# A helical minibinder against ribosomal protein uL24

Our story begins with a phenylalanine, a bare aromatic ring on one strand of the target, in a site it shares with aliphatic side chains, lysines and a few other polar residues. The target was uL24, a protein of the large ribosomal subunit, from the Patescibacteria group. The binder was a helical miniprotein of 65 residues.

Target sequence: MKIKINDTVKILSGKDRGKTGKVLHVIAGKNQREREGKVVVEGLNLKYKHIRPKNEREKGQRIMFPYSLPISRVALLCPKCGQTSRVGYKIAENQNTNLKKKTLKQRICKKCQSAV

Starting binder: GDEDEEEFNEIYFATVLTLGIRKYKKTGSKAEAYEYVRERARVLPEKLQRKLIRELREFIEEEEQ

None of these binders was made or tested, so every structure and outcome here is a computed prediction. A script chose the changes, and each mutant was built on and compared with the best design so far, which I'll call the reference.

## The ends of helix 1, and the scaffold behind it

We begin on binder helix 3 with E61R, which replaced a glutamate that had no lasting contact with the target. In simulations of the complex, the mutant was predicted to bind about as favorably as the reference. The arginine found no steady partner either, which probably explains why reversing the charge mattered so little. The change was not kept.

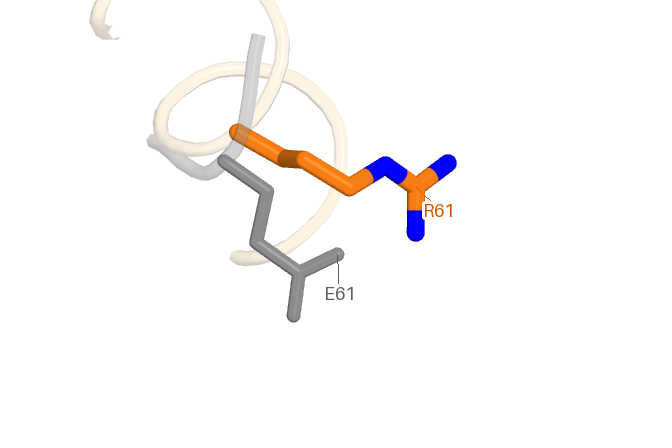
E61R, with the old binder laid onto the new pose, the old side chain in gray and the new in orange; target residues, blue in the close-ups, are too distant to appear here. Throughout, dashed lines are the polar contacts of just the one model drawn; only those that persist from model to model count as bonds in the text.

F8Q took us to helix 1, where the binder's F8 nestled against target K49, I51, I63 and F65, the phenylalanine I opened with. Against the target, this mutant was predicted to perform worse than the reference. The glutamine could not be placed reliably, but a polar amide is presumably a poor substitute for a ring among such oily neighbours.

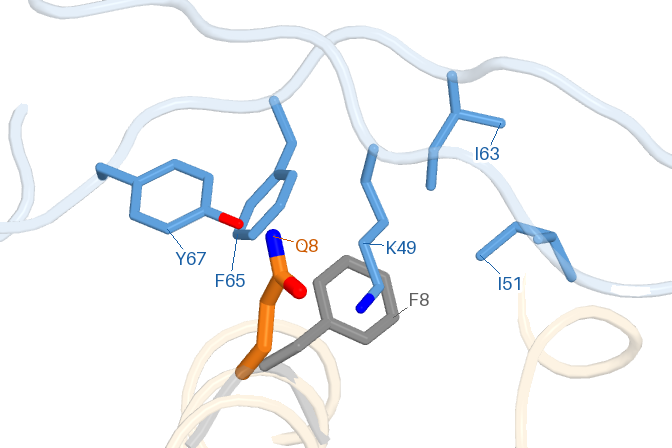
F8Q, laid onto the earlier design's pose, with target K49, I51, I63, F65 and Y67.

Next came T18I/V43I. Binder T18 rested on target L24 and hydrogen-bonded to its backbone, while V43, on helix 2, leaned on target I51. With this pair adopted, the prediction went, the target would be held more weakly. No trustworthy pose emerged. Isoleucine has no hydroxyl to make that hydrogen bond, and its extra bulk might crowd position 43, but the two effects could not be separated.

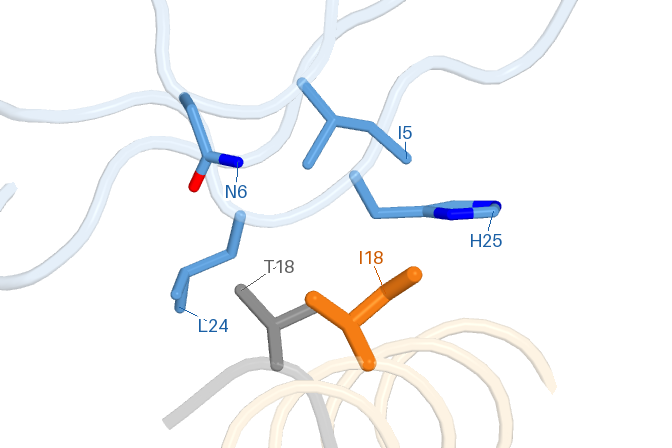
The T18I change, with target I5, N6, L24 and H25.

E5V replaced a binder glutamate that formed salt bridges with target K49 and R52. As for this change, predicted binding suffered. The valine's position was uncertain, though the likely cost was the loss of a negative charge facing a positive part of the target.

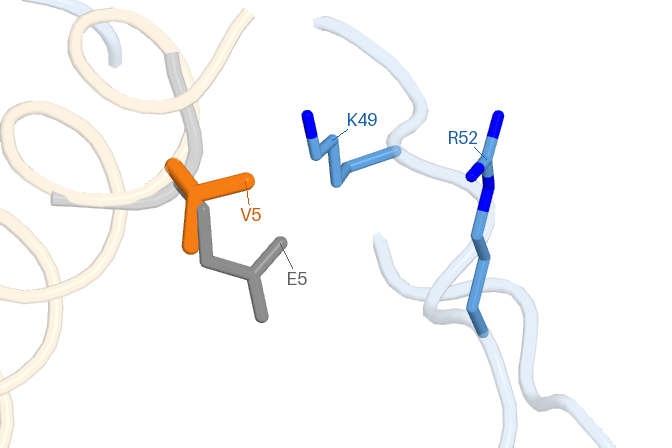
E5V, with target K49 and R52.

Toward the other end of helix 1 came R22P. The binder's arginine had hydrogen-bonded to target N6, paired with target E42, and lain against target K22 despite their like charges. Here was the call: modelled binding was down. With no dependable structure, we can only infer why. Proline can make neither of those polar interactions, and it also tends to disrupt a helix.

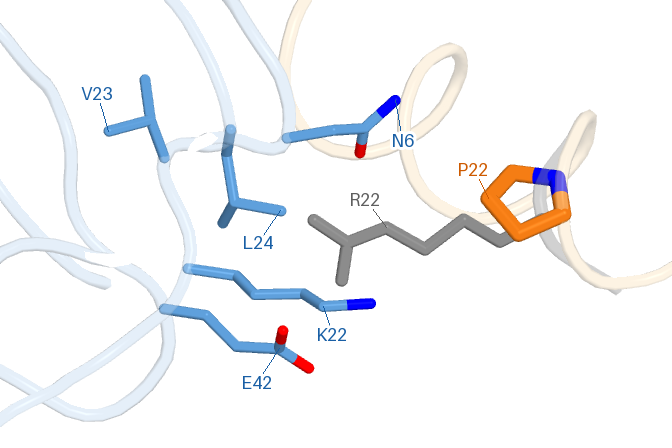
R22P, laid onto the earlier design's pose, with target N6, K22, V23, L24 and E42.

One helical turn back, L19Y replaced a binder leucine that touched target L24. In the simulated complex, the mutant was expected to bind about as well as the reference. The tyrosine now lay against target E42 and hydrogen-bonded to it. Elsewhere, binder E7 gained a salt bridge to target K38, and binder E10 a hydrogen bond to target H25. Meanwhile, binder Y12 lost touch with target F65, and the hydrogen bonds from binder T18 and R22 to target L24 and N6 disappeared. The gains and losses may have cancelled, and the starting design remained the reference.

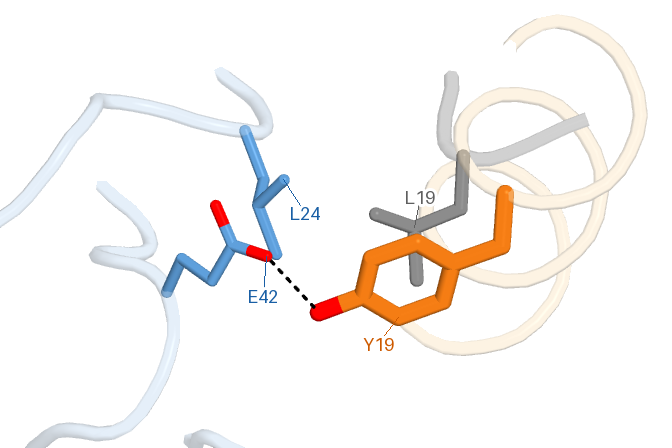
L19Y, with target L24 and E42.

## The hydrophobic patch and its polar borders

F8I/E10A changed both the binder ring that sat against target K49, I51, I63 and F65 and a glutamate that only grazed target H25. This mutant was predicted to fare worse against the target than the reference. Its contacts could not be read with confidence. Isoleucine is hydrophobic, but its branched shape may not cover what a flat ring covers, and E10A could also have contributed.

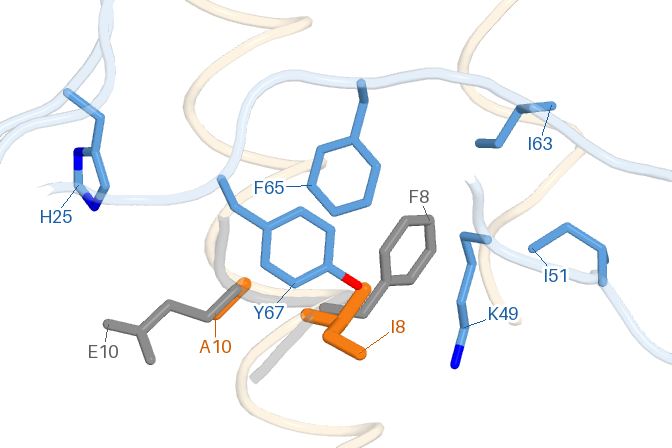
F8I/E10A, laid onto the earlier design's pose, with target H25, K49, I51, I63, F65 and Y67.

F8Y/E10A replaced the same two residues, this time with tyrosine at position 8. Had it been adopted, the expected grip on the target would have been far weaker. Again the pose was unresolved. Because both double mutants carried E10A, the comparison suggests that tyrosine suited this position even less than isoleucine in that background, perhaps because its hydroxyl found neither room nor a partner.

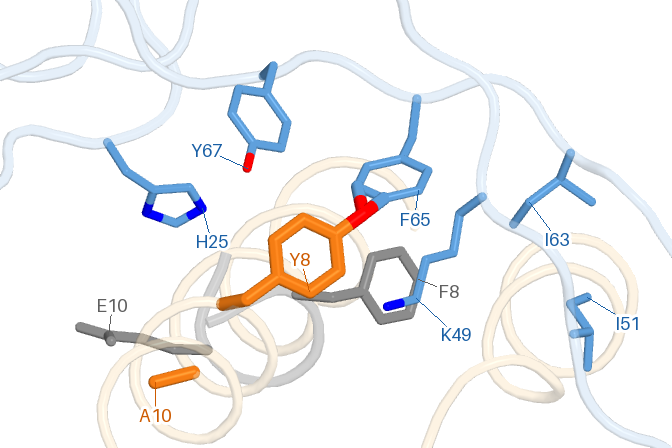
F8Y/E10A, with target H25, K49, I51, I63, F65 and Y67.

F8A, made alone, cut that same ring back to a methyl group. On this change, computed binding suffered. There was no reliable model to inspect, but alanine is probably too small to span the surface between target K49, I51 and F65.

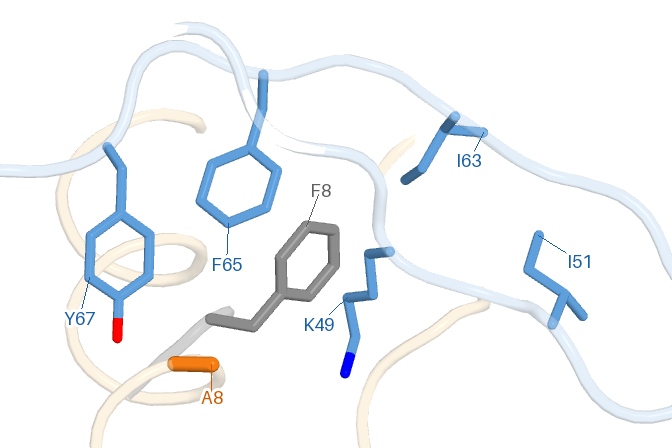
F8A, with target K49, I51, I63, F65 and Y67.

R22V returned to the binder arginine that met target N6, K22 and E42. The call here was that predicted binding went down. The valine's placement was unclear. Since valine lacks proline's backbone constraint, the simplest reading of both mutants is that the arginine's reach and polar interactions were being missed.

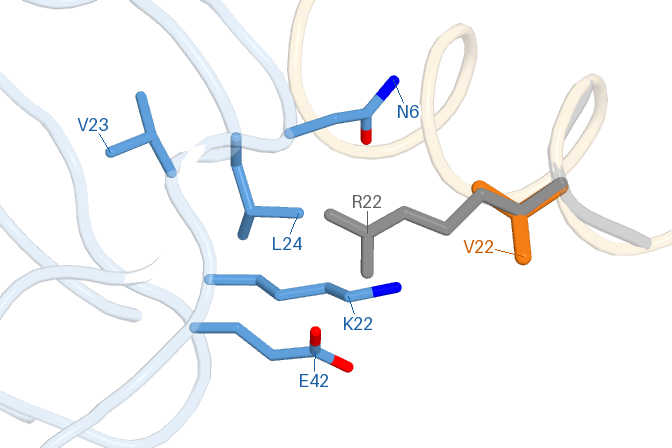
R22V, laid onto the earlier design's pose, with target N6, K22, V23, L24 and E42.

A14T enlarged a binder alanine that sat against target H25. In simulations, the mutant was predicted to bind less favorably than the reference, and it gave no convincing pose. Threonine branches close to the backbone, so it may have crowded the histidine, and it is also less comfortable in a helix than alanine.

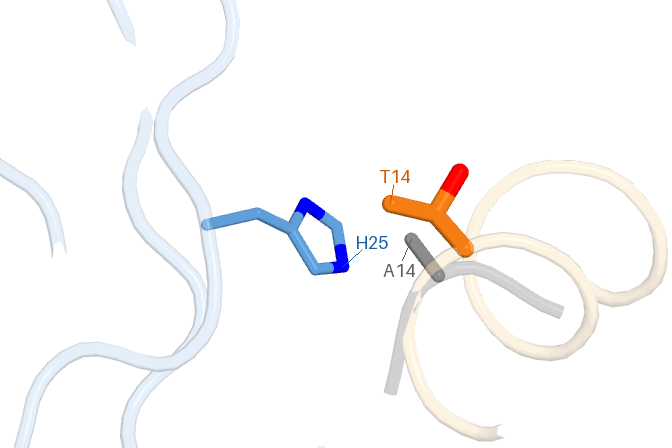
A14T, with target H25.

I11M, still on the starting design, replaced an isoleucine in contact with target I27, V40 and F65. Against the target, the mutant was predicted to perform better, and it became the reference. The methionine kept target V40 and F65, let go of I27 in this model, and reached Y67 and S68 in the adjoining loop. Target I63 also lost its contact with binder F8 and gained one with binder V43. A longer, more flexible side chain plausibly followed this surface better.

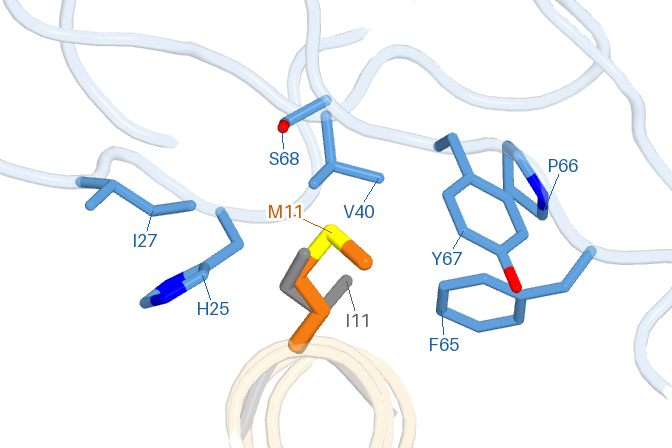
I11M, with target H25, I27, V40, F65, P66, Y67 and S68.

With M11 in place, Y12Q changed its neighbour, a tyrosine lying against target I63 and F65. Were this change adopted, the target was expected to be held far more weakly. The glutamine's contacts remained uncertain. I would infer that a flexible amide could not replace the broad aromatic face covering those hydrophobic residues.

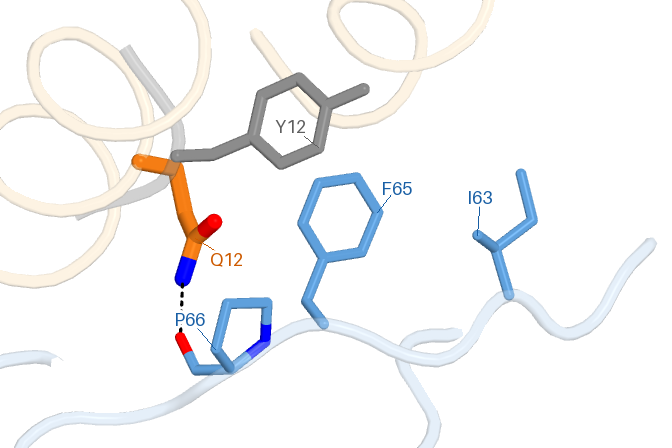
Y12Q, with target I63, F65 and P66.

E5L replaced the binder glutamate that, in this reference, formed a salt bridge with target K49. When it came to E5L, modelled binding suffered. The leucine only brushed the lysine. Together with the valine result, this suggests that the position contributed through charge, for which hydrophobic bulk was no substitute.

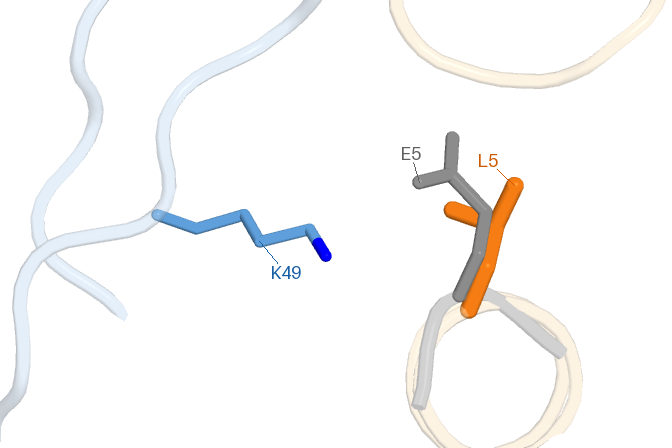
E5L, with target K49.

## Behind and beside the binding face

E55R/R57E swapped two charges on binder helix 3, where neither residue had a persistent target contact. Here was the call: predicted binding was up, and both changes joined M11 in the reference. Neither new side chain engaged the target, and binder R22 even lost its hydrogen bond to target N6, so the contacts don't explain the gain. A better arrangement of charge within the binder is possible, but neither change can be credited alone.

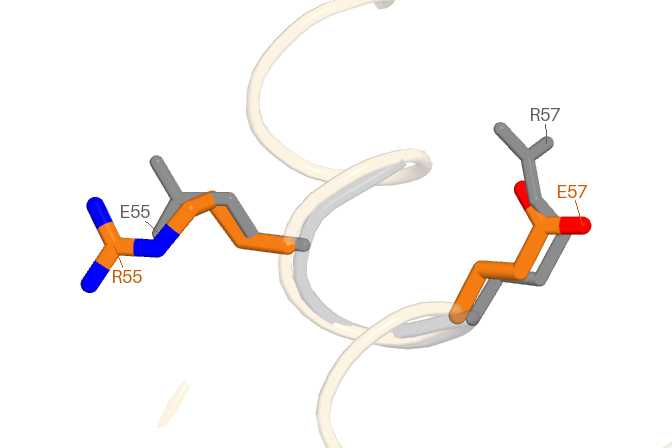
E55R/R57E, with no target residue near enough to be drawn.

V16A trimmed a valine on helix 1 that made no regular contact with the target. In the simulated complex, the mutant was predicted to bind more favorably than the reference, and the change was carried forward. The alanine also stayed off the target, but its neighbour T15 now settled against target V40. Alanine favors helices, and the smaller side chain may have let helix 1 seat itself a little differently.

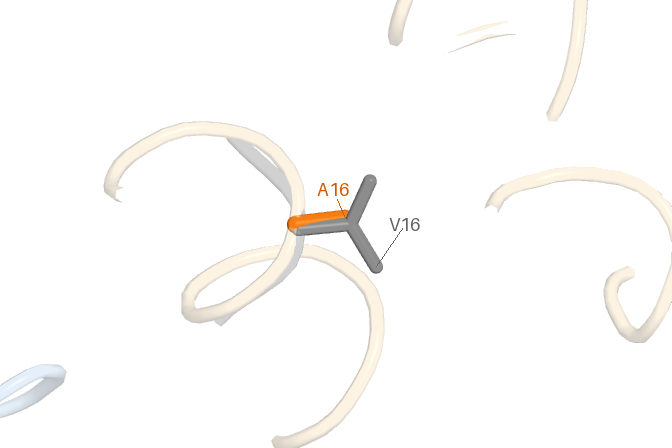
V16A, with no target residue near enough to be drawn.

P45S replaced a proline in a binder loop, again with no stable target partner. Against the target, the mutant's predicted performance was about on par with the reference. The serine formed no lasting contact either, suggesting that the loop could accommodate either residue. The proline stayed.

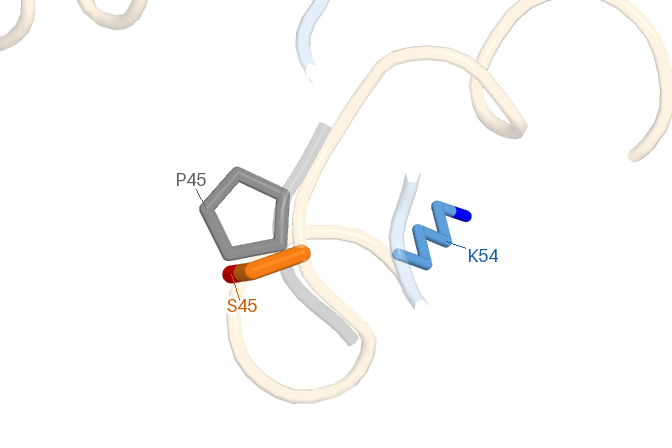
P45S, with target K54.

## The interface as a whole

The best design carried I11M/V16A/E55R/R57E. It was predicted to bind far better than the start, and its interface was modelled with confidence.

Final binder: GDEDEEEFNEMYFATALTLGIRKYKKTGSKAEAYEYVRERARVLPEKLQRKLIRRLEEFIEEEEQ

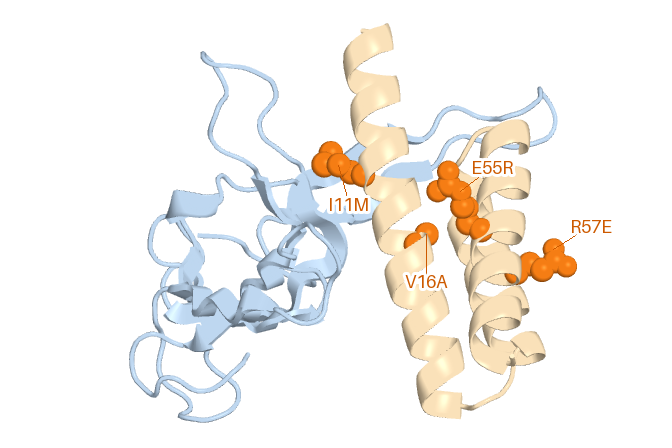
The whole final complex, with the target in pale blue, the binder in pale orange and the side chains that differ from the start as orange spheres.

So what did this target want? The predictions favored a helix presenting a hydrophobic face to target F65 and its neighbours. At binder position 8 that meant phenylalanine, against target K49, I51 and F65. At 12 it meant tyrosine, over target I63 and F65. At 11 it meant a long, flexible methionine, which in the final model touched target I27 as well as V40, F65, Y67 and S68. Farther along, a small alanine at 14 suited target H25, while binder T15, T18 and L19 gathered around target L24, with T18 hydrogen-bonding to its backbone.

The predictions also favored a complementary charge at each end of that face: glutamate at 5 for target K49, and arginine at 22 for target E42, its hydrogen bond to target N6 present again in the final model. Beyond helix 1, binder V43 met target I51, and binder R42 and L44 made backbone hydrogen bonds with target K54.

The changes to avoid, by these predictions, were trading either end charge for a nonpolar residue, putting threonine at 14, making the T18I/V43I pair, and replacing the rings at 8 and 12. Even tyrosine at 8 fared badly, though it was tried only alongside E10A. With the binding face preserved, the predictions also favored some changes that never touched the target: alanine at 16 and the paired charge swap on helix 3.